# Substitutions in a nanobody directed at a Collinsella helix-turn-helix domain protein

Target, a helix-turn-helix domain protein from Collinsella: METTLYIDVCQRLGNTVRCWRVDNGFNKIDFCLMARISRPLLDKIESGQANVTISTLARLAEAMDMDVPDLFL

Starting nanobody, numbered sequentially along the chain: QVQLVESGGGLVQAGGSLRLSCVVSGSDIVRSNSGWYRQAPGKQRELVAAILTTGREVYVDSVKGRFTISKDNAKKTVYLQMNSLKPEDTADYFCNLWLRGGGGPGVWGQGTQVTVSS

Co-folded model of the target and the binder:
């Protein structure tokens, strides 16, 4: 069973990615192309269920033009 | 405030070329990811190409090898060179930025129409 903090962190990442994507008008296919991630991974991220690698965080940050900590606000 | 003015569209025969320009004011395009988008009638706006602050260029599969995105920081201009145009490229073309810390400039320009006849 995952901790409350673990669940919260995953949900913060998912919410940030989803809101940024929708706010900037990207559908999921185009966002995956830009961020170099698979569609199943993006679905898992946006649902707040992904435990991602540091490499994945870096790819998201580059695509979204954010610093890595900002992904979790 | 950021303003974006697209130009360079027009009517062209299939196989032809066009170069689109997007002049940006009120923001430093050196520090922004930039992209070209298109919207055909009755369809959602979709990404065509992007150029990231890291220099990485991104293209959707339908335009790879035919379109080239670039920017000129001194002129504050983002370009889209479109070669080997096809009728399915017919759309309104828009540029935009996404600023550091998320979000774009909050507005879109009027766009520039590209019509490719067969």
């Amino acid at each position: 069973m995952e901790t409350t903090l673990y669940i919260d962190v995953c949900q913060r990442l998912g919410n940030t990615v989803r809101c940024w994507r929708v706010d900037n008008g990207f559908n999921k296919i185009d966002f995956c192309l830009m961020a170099r991630i698979s569609r199943p991974l993006l679905d898992k991220i946006e649902s707040g269920q992904a435990n991602v690698t540091i490499s994945t965080l870096a790819r998201l940050a580059e695509a979204m033009d954010m610093d890595v900590p900002d992904l979790f606000l | 405030q950021v303003q974006l003015v697209e130009s360079g569209g027009g009517l062209v025969q299939a196989g032809g070329s066009l170069r689109l320009s997007c002049v940006v004011s009120g923001s430093d395009i050196v520090r922004s990811n930039s992209g070209w988008y298109r919207q055909a009638p009755g369809k959602q706006r979709e990404l065509v190409a992007a150029i990231l602050t890291t220099g990485r260029e991104v293209y959707v599969d339908s335009v790879k090898g035919r379109f080239t995105i670039s920017k000129d920081n001194a002129k504050k201009t983002v370009y889209l060179q479109m070669n080997s145009l096809k009728p399915e490229d017919t759309a309104d073309y828009f540029c935009n930025l996404w600023l550091r810390g998320g979000g774009g400039p909050g507005v879109w320009g009027q766009g520039t129409q590209v019509t490719v006849s067969s």

All structures and binding outcomes reported here were predicted by computer, not measured.

## Trial 1: N33I/Y59F/G103M

With N33I/Y59F/G103M, computed binding went down sharply relative to the starting design, the first parent. Binder N33, in CDR1, had formed a hydrogen bond to the backbone of target A63, which isoleucine's side chain cannot do. Binder Y59 (CDR2) and G103 (CDR3) had only grazed target L33 and N24, respectively. The variant could not be placed reliably on the target, and the three effects were inseparable.

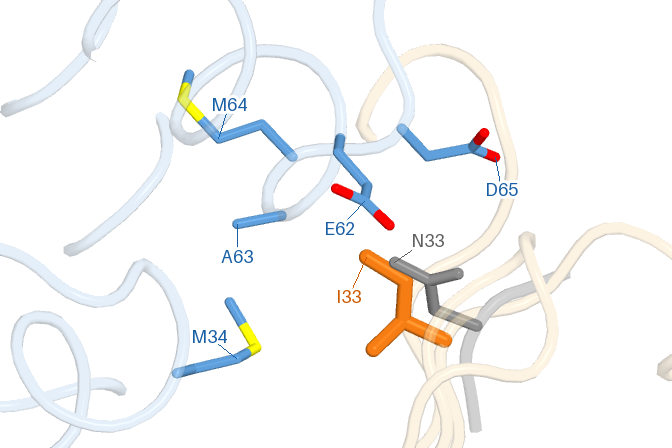
N33I near target M34, E62 and A63, with the old side chain in gray, the new one in orange and target residues in blue. These views use one predicted model apiece and draw its polar contacts as dashes; a bond that most other predictions lack is treated as absent in the text.

## Trial 2: R31Q/L52H/W98N

R31Q/L52H/W98N caused a large fall in predicted affinity. In the parent, W98 of CDR3 lay against a hydrophobic patch formed by target W20, F26 and M34. Binder L52 (CDR2) rested on target E62, and R31 (CDR1) brushed target D65. No dependable binding mode emerged. Exchanging tryptophan for a small polar residue may have left the patch uncovered, although the other substitutions could have contributed.

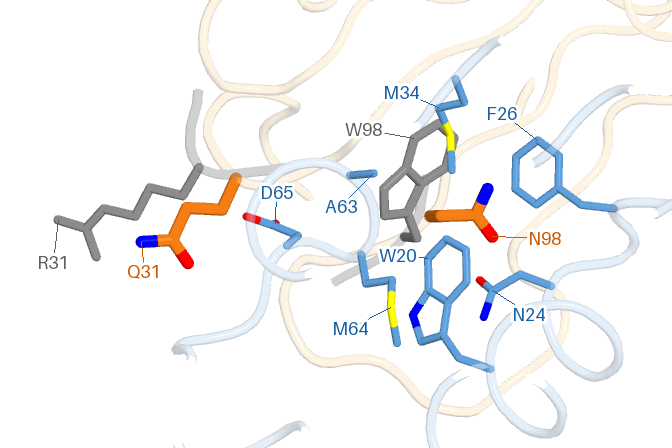
W98N and R31Q, with target W20, F26, M34 and D65.

## Trial 3: S32I/W98K

The modelled interface deteriorated with S32I/W98K. Binder S32, in CDR1, had made only marginal contact with target D65. Lysine at binder position 98 offered a flexible, charged chain in place of the broad ring that had covered target W20, F26 and M34. Poorer coverage of that patch was a plausible cause, but the variant's placement was too uncertain to confirm it.

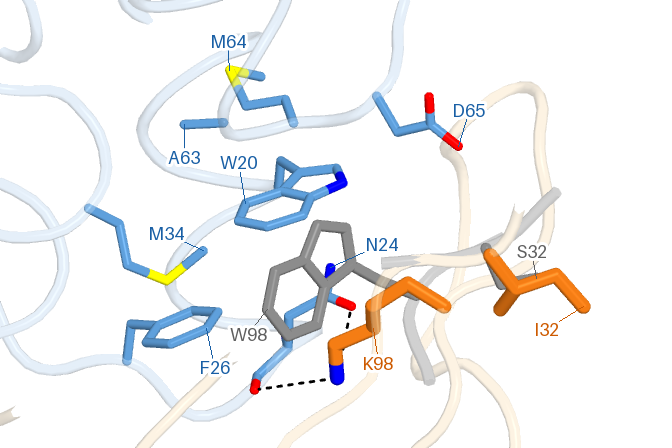
W98K and S32I, with target W20, F26, M34 and D65.

## Trial 4: G101P/G104E

G101P/G104E left computed binding essentially unchanged. In CDR3, proline settled against target M66, where G101 had only skimmed target D65 and M66. The glutamate found no lasting partner, whereas G104 had lightly touched target N24. This part of the loop seemed to tolerate these side chains without net benefit, and the parent was kept.

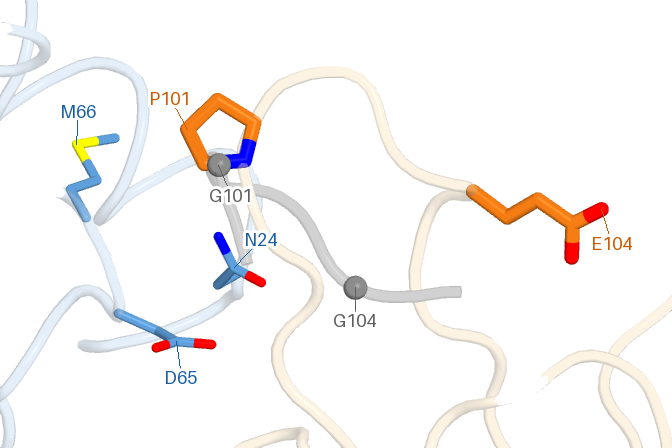
G101P and G104E, with target N24, D65 and M66.

## Trial 5: N33I/T54V

Predicted affinity fell steeply for N33I/T54V. Binder T54, in CDR2, had both leaned against target E62 and hydrogen-bonded to it. Valine has a similar shape but lacks the hydroxyl, and N33I again removed the group that bonded to the backbone of target A63. Losing these polar anchors together may explain why no credible complex was obtained.

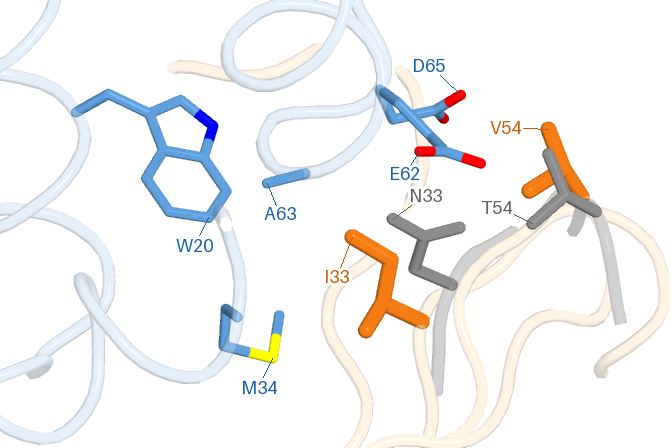
N33I and T54V, with target M34, E62 and A63.

## Trial 6: T53S/T54S/W98R

With T53S/T54S/W98R, computed binding went down, and the nanobody's position became uncertain. The two CDR2 substitutions were conservative, preserving hydroxyls where T53 had grazed target D65 and T54 had bonded to target E62. Arginine at binder position 98 was the greater chemical change, bringing charge to a site that faced target W20, F26 and M34. It was the likeliest cause, though not isolated.

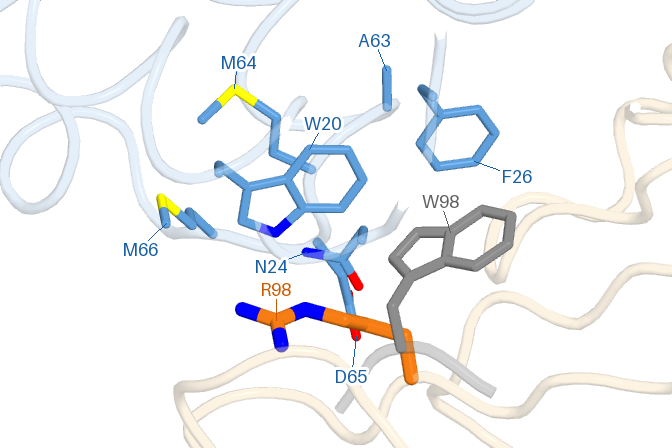
W98R, with target W20, N24 and F26.

## Trial 7: N33D/V58I

N33D/V58I made the modelled interface deteriorate markedly. Unlike asparagine, a charged aspartate cannot donate a hydrogen bond to the backbone of target A63, and it would sit near the acidic target residues E62 and D65. Binder V58, in CDR2, had fitted against target L33 and M34, where a larger isoleucine might be crowded. Without a trustworthy structure, neither explanation could be checked.

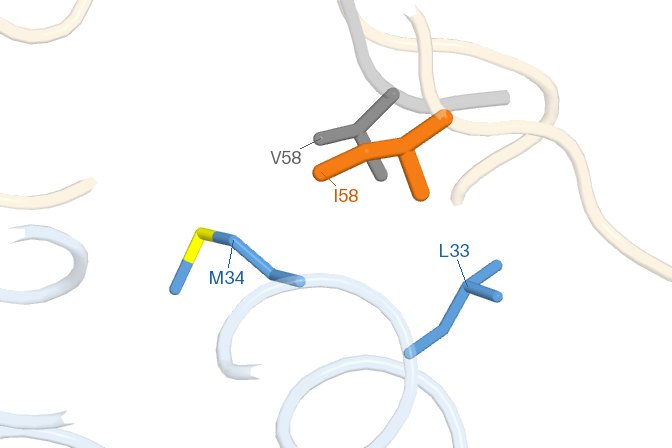
V58I, with target L33 and M34.

## Trial 8: W98K/G101I

A large drop in predicted affinity followed W98K/G101I. The tryptophan covering target W20, F26 and M34 was removed again, while a branched side chain replaced a flexible CDR3 glycine at the edge of target D65 and M66. The variant had no well-defined binding mode, consistent with isoleucine at binder position 101 failing to make up for the lost ring.

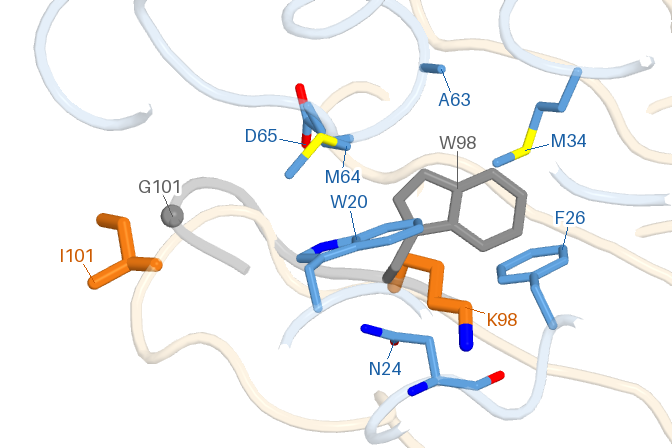
W98K and G101I laid onto the parent's pose, with target W20, F26, M34 and D65.

## Trial 9: L52I/R56Y/G104L

Computed binding went down with L52I/R56Y/G104L. Binder R56, in CDR2, had formed a salt bridge with target E62 and a hydrogen bond to the backbone of target M34, while lying against target R36 despite their like charges. Tyrosine could not preserve the salt bridge. L52I also altered the shape presented to target E62, and G104L added bulk near target N24. The complex was too poorly defined to apportion the loss.

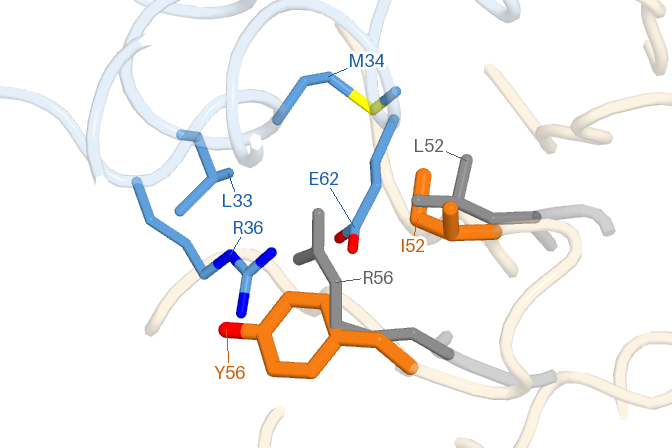
R56Y and L52I, with target L33, M34, R36 and E62.

## Trial 10: R31N/N33L/L52R

For R31N/N33L/L52R, the modelled interface deteriorated severely, with no reliable placement. Binder position 31 lost its positive charge near target D65, and position 33 lost its hydrogen bond to target A63. Arginine at binder position 52 might have paired with target E62, but it also put a long cation near binder R56 in place of a nonpolar contact. The individual effects remained unresolved.

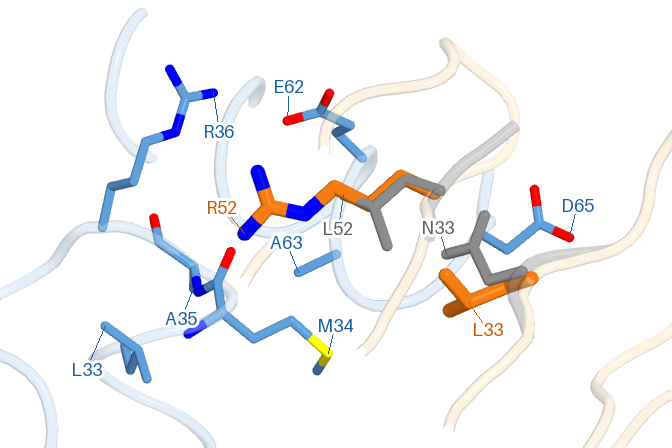
L52R and N33L laid onto the parent's pose, with target M34, R36, E62 and A63.

## Trial 11: N33L/T53S/W98K

N33L/T53S/W98K produced a large rise in predicted affinity and became the new parent. Binder L33 gave up asparagine's hydrogen bond to target A63 and nestled against target W20, F26 and M34, the patch formerly covered by W98. Binder K98 lay along target N24 and F26. Binder S53 sat against target D65 and hydrogen-bonded to it, where threonine had hardly reached, and binder R31 gained a salt bridge to the same aspartate.

N33L and W98K had each appeared in unfavorable variants, as had T53S. Their effects therefore seemed to depend on context: leucine may have needed the room vacated by tryptophan, while lysine may have needed another residue to cover the patch. No variant isolated that pairing.

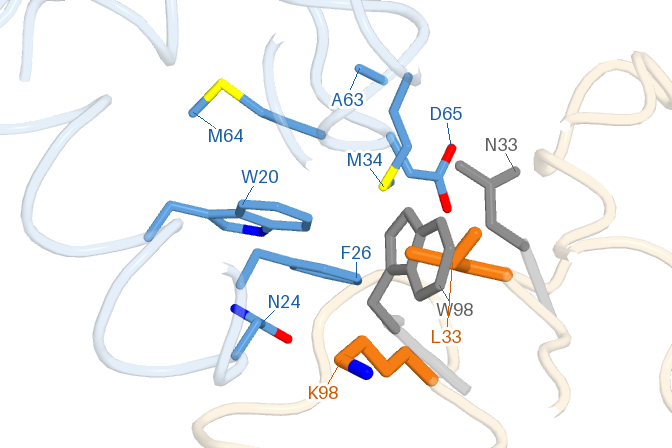
W98K and N33L, with target W20, N24, F26 and M34.

## Trial 12: R56E/Y59W/G104A

Against the new parent, R56E/Y59W/G104A sent computed binding sharply down. Charge reversal at binder position 56 replaced the salt bridge to target E62 with a probable repulsion and removed the donor to the target M34 backbone. Any attraction to target R36 was apparently insufficient, as no convincing complex formed. Binder Y59 and G104 had made only slight contacts, but their substitutions could also have mattered.

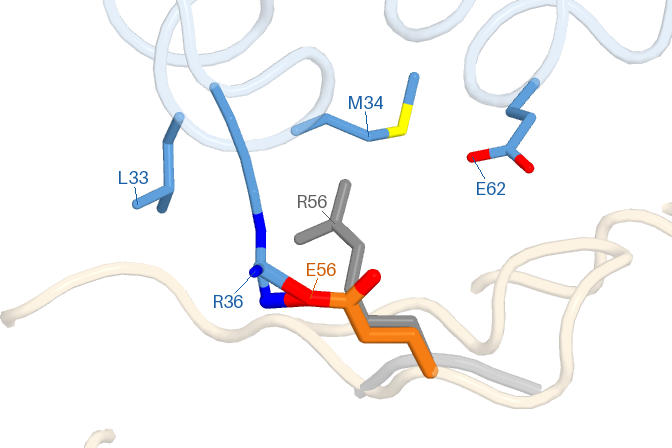
R56E, with target M34, R36 and E62.

## Trial 13: I29V/S32I/G102P

Predicted affinity fell substantially with I29V/S32I/G102P. None of the three original residues had held a persistent target contact, and of the replacements only P102, in CDR3, brushed target M66. However, the salt bridge between binder R31 and target D65 disappeared. The two CDR1 substitutions may have shifted that loop, although direct contacts did little to explain the size of the fall.

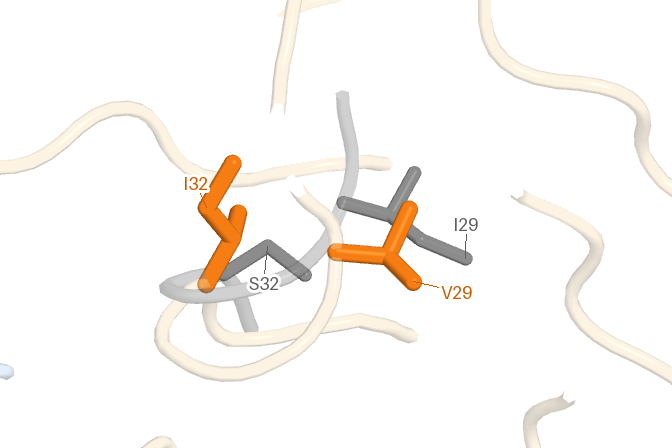
S32I and I29V, with no target residue close enough to be drawn.

## Trial 14: T54Y/P105E

T54Y/P105E led to a pronounced deterioration of the modelled interface. Tyrosine retained a hydroxyl at binder position 54, but probably carried it too far out to reproduce threonine's bond to target E62. In CDR3, P105E replaced a rigid residue bordering target D23 and N24 with an acid that D23 could repel. Either might account for the lack of a dependable structure.

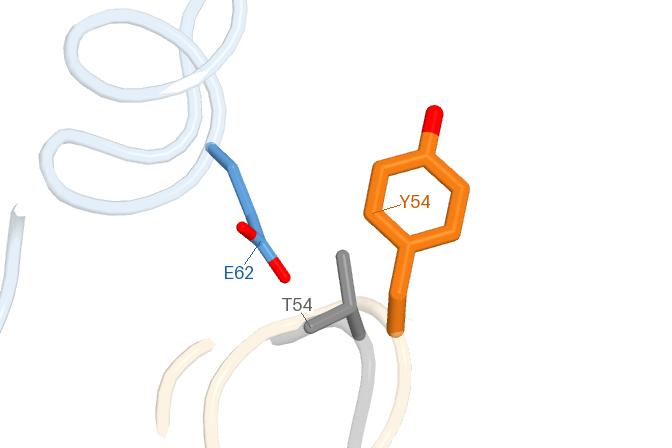
T54Y, with target E62.

## Trial 15: T54S/G101T

Computed binding held about level with T54S/G101T, and the parent was retained. Binder S54 kept both the hydrogen bond and the close contact with target E62, suggesting that a small hydroxyl residue sufficed. T101, like the glycine, had no stable partner.

Elsewhere, binder L52 moved from target E62 to M34, and binder G104 gained a backbone-to-backbone hydrogen bond with target D23. Binder L33 lost contact with target M34, and binder S53 lost its bond to target D65. These changes appeared to offset one another.

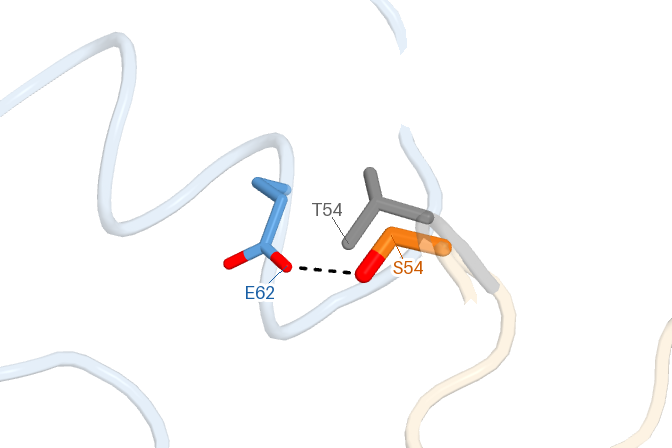
T54S, with target E62.

## Trial 16: D28T/S32I

With D28T/S32I, predicted affinity fell. Neither CDR1 position engaged the target consistently, before or after substitution. Binder K98 gained a hydrogen bond to the backbone of target N24, but the salt bridge from binder R31 to target D65 was lost, as in trial 13. Both variants contained S32I, which suggested, without proving, that isoleucine there disturbed the loop.

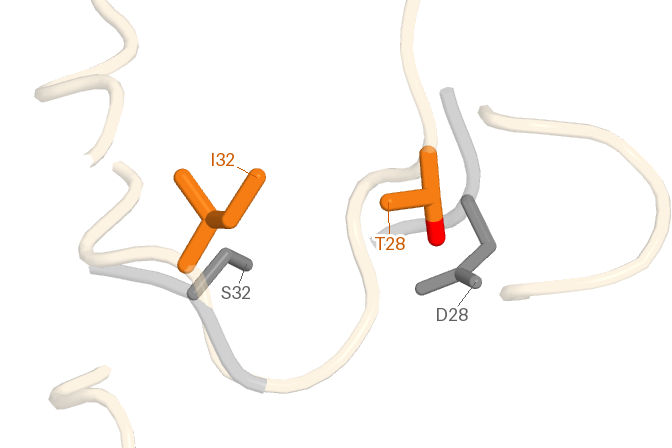
D28T and S32I, with no target residue near enough to be shown.

## Trial 17: R31L/S53H

The modelled interface improved with R31L/S53H, and this variant became the parent. Binder H53 preserved serine's hydrogen bond to target D65, and its larger ring lay against both target E62 and D65. Binder L31 made no lasting contact, so the arginine's salt bridge was lost, but binder S32 gained a hydrogen bond to target D65. Binder K98 no longer rested on target F26, nor binder R100 on target D65.

Histidine's wider reach may have driven the gain, though it was not tested alone. The R31 salt bridge was evidently dispensable in this setting.

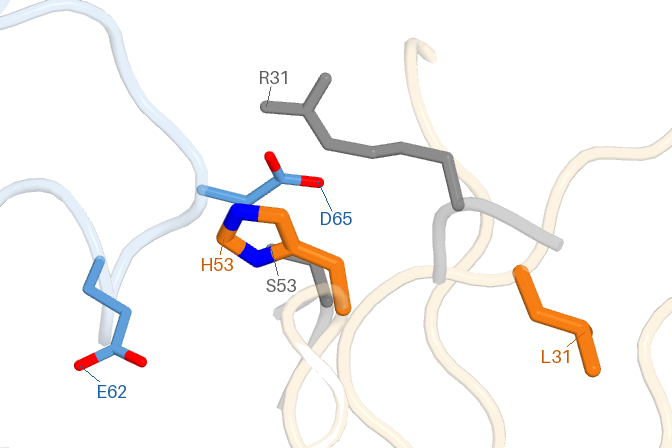
S53H and R31L, with target E62 and D65.

## Trial 18: S32R/L33P/G104A

S32R/L33P/G104A brought a steep fall in computed binding and left the variant's placement uncertain. Arginine replaced the small serine bonded to target D65 and may have been too long, despite its complementary charge. Proline replaced the binder leucine that covered target F26 and M34, and could also have distorted CDR1. G104A affected only a glancing contact with target D23 and N24.

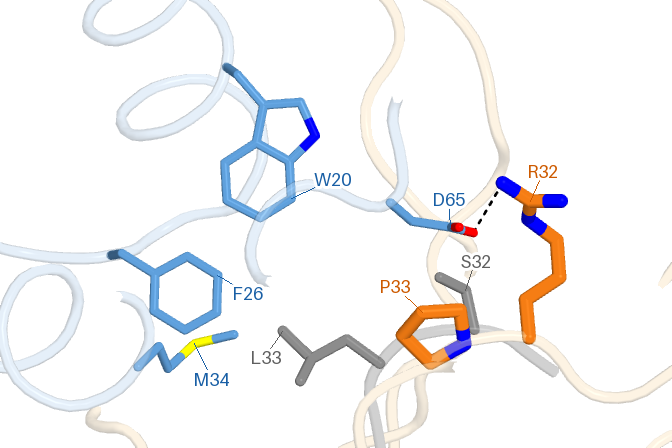
L33P and S32R, with target W20, F26, M34 and D65.

## Resulting design

The best design came from trial 17 and carried R31L/N33L/T53H/W98K relative to the start. Its predicted affinity was far higher than that of the starting nanobody, although confidence in the modelled interface was moderate.

Its sequence was: QVQLVESGGGLVQAGGSLRLSCVVSGSDIVLSLSGWYRQAPGKQRELVAAILHTGREVYVDSVKGRFTISKDNAKKTVYLQMNSLKPEDTADYFCNLKLRGGGGPGVWGQGTQVTVSS

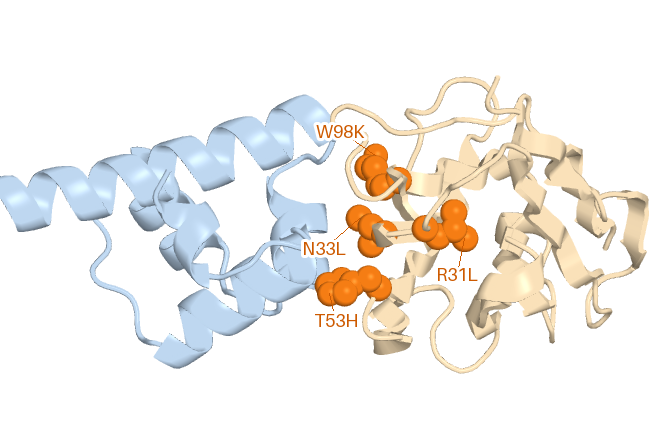
The whole final complex, with the target in pale blue, the binder in pale orange and side chains that differ from the start as orange spheres.

## What the predictions favored

The predictions favored nonpolar coverage of the target patch around F26 and M34. Binder L33 supplied it, in combination with K98 beside target N24. Binder V58 extended the nonpolar contact over target L33 and M34, and framework L47 rested on target D30.

Target E62, in a helix, and D65, in a loop, favored hydrogen-bond donors and positive charge. E62 was met by a small hydroxyl residue at binder position 54 (threonine or serine) and by binder R56, which also bonded to the target M34 backbone, with binder L52 alongside. D65 was met by binder S32, H53 and a salt bridge from binder R100.

The predictions argued against removing binder W98 without leucine at position 33, and against replacing N33 while W98 remained. Variants with bulky residues at binder position 32, proline at 33, valine or tyrosine at 54, or no arginine at 56 also fared poorly, and changes at 101–105 brought no computed gain. Because every trial combined substitutions, these preferences remained inferences about individual positions.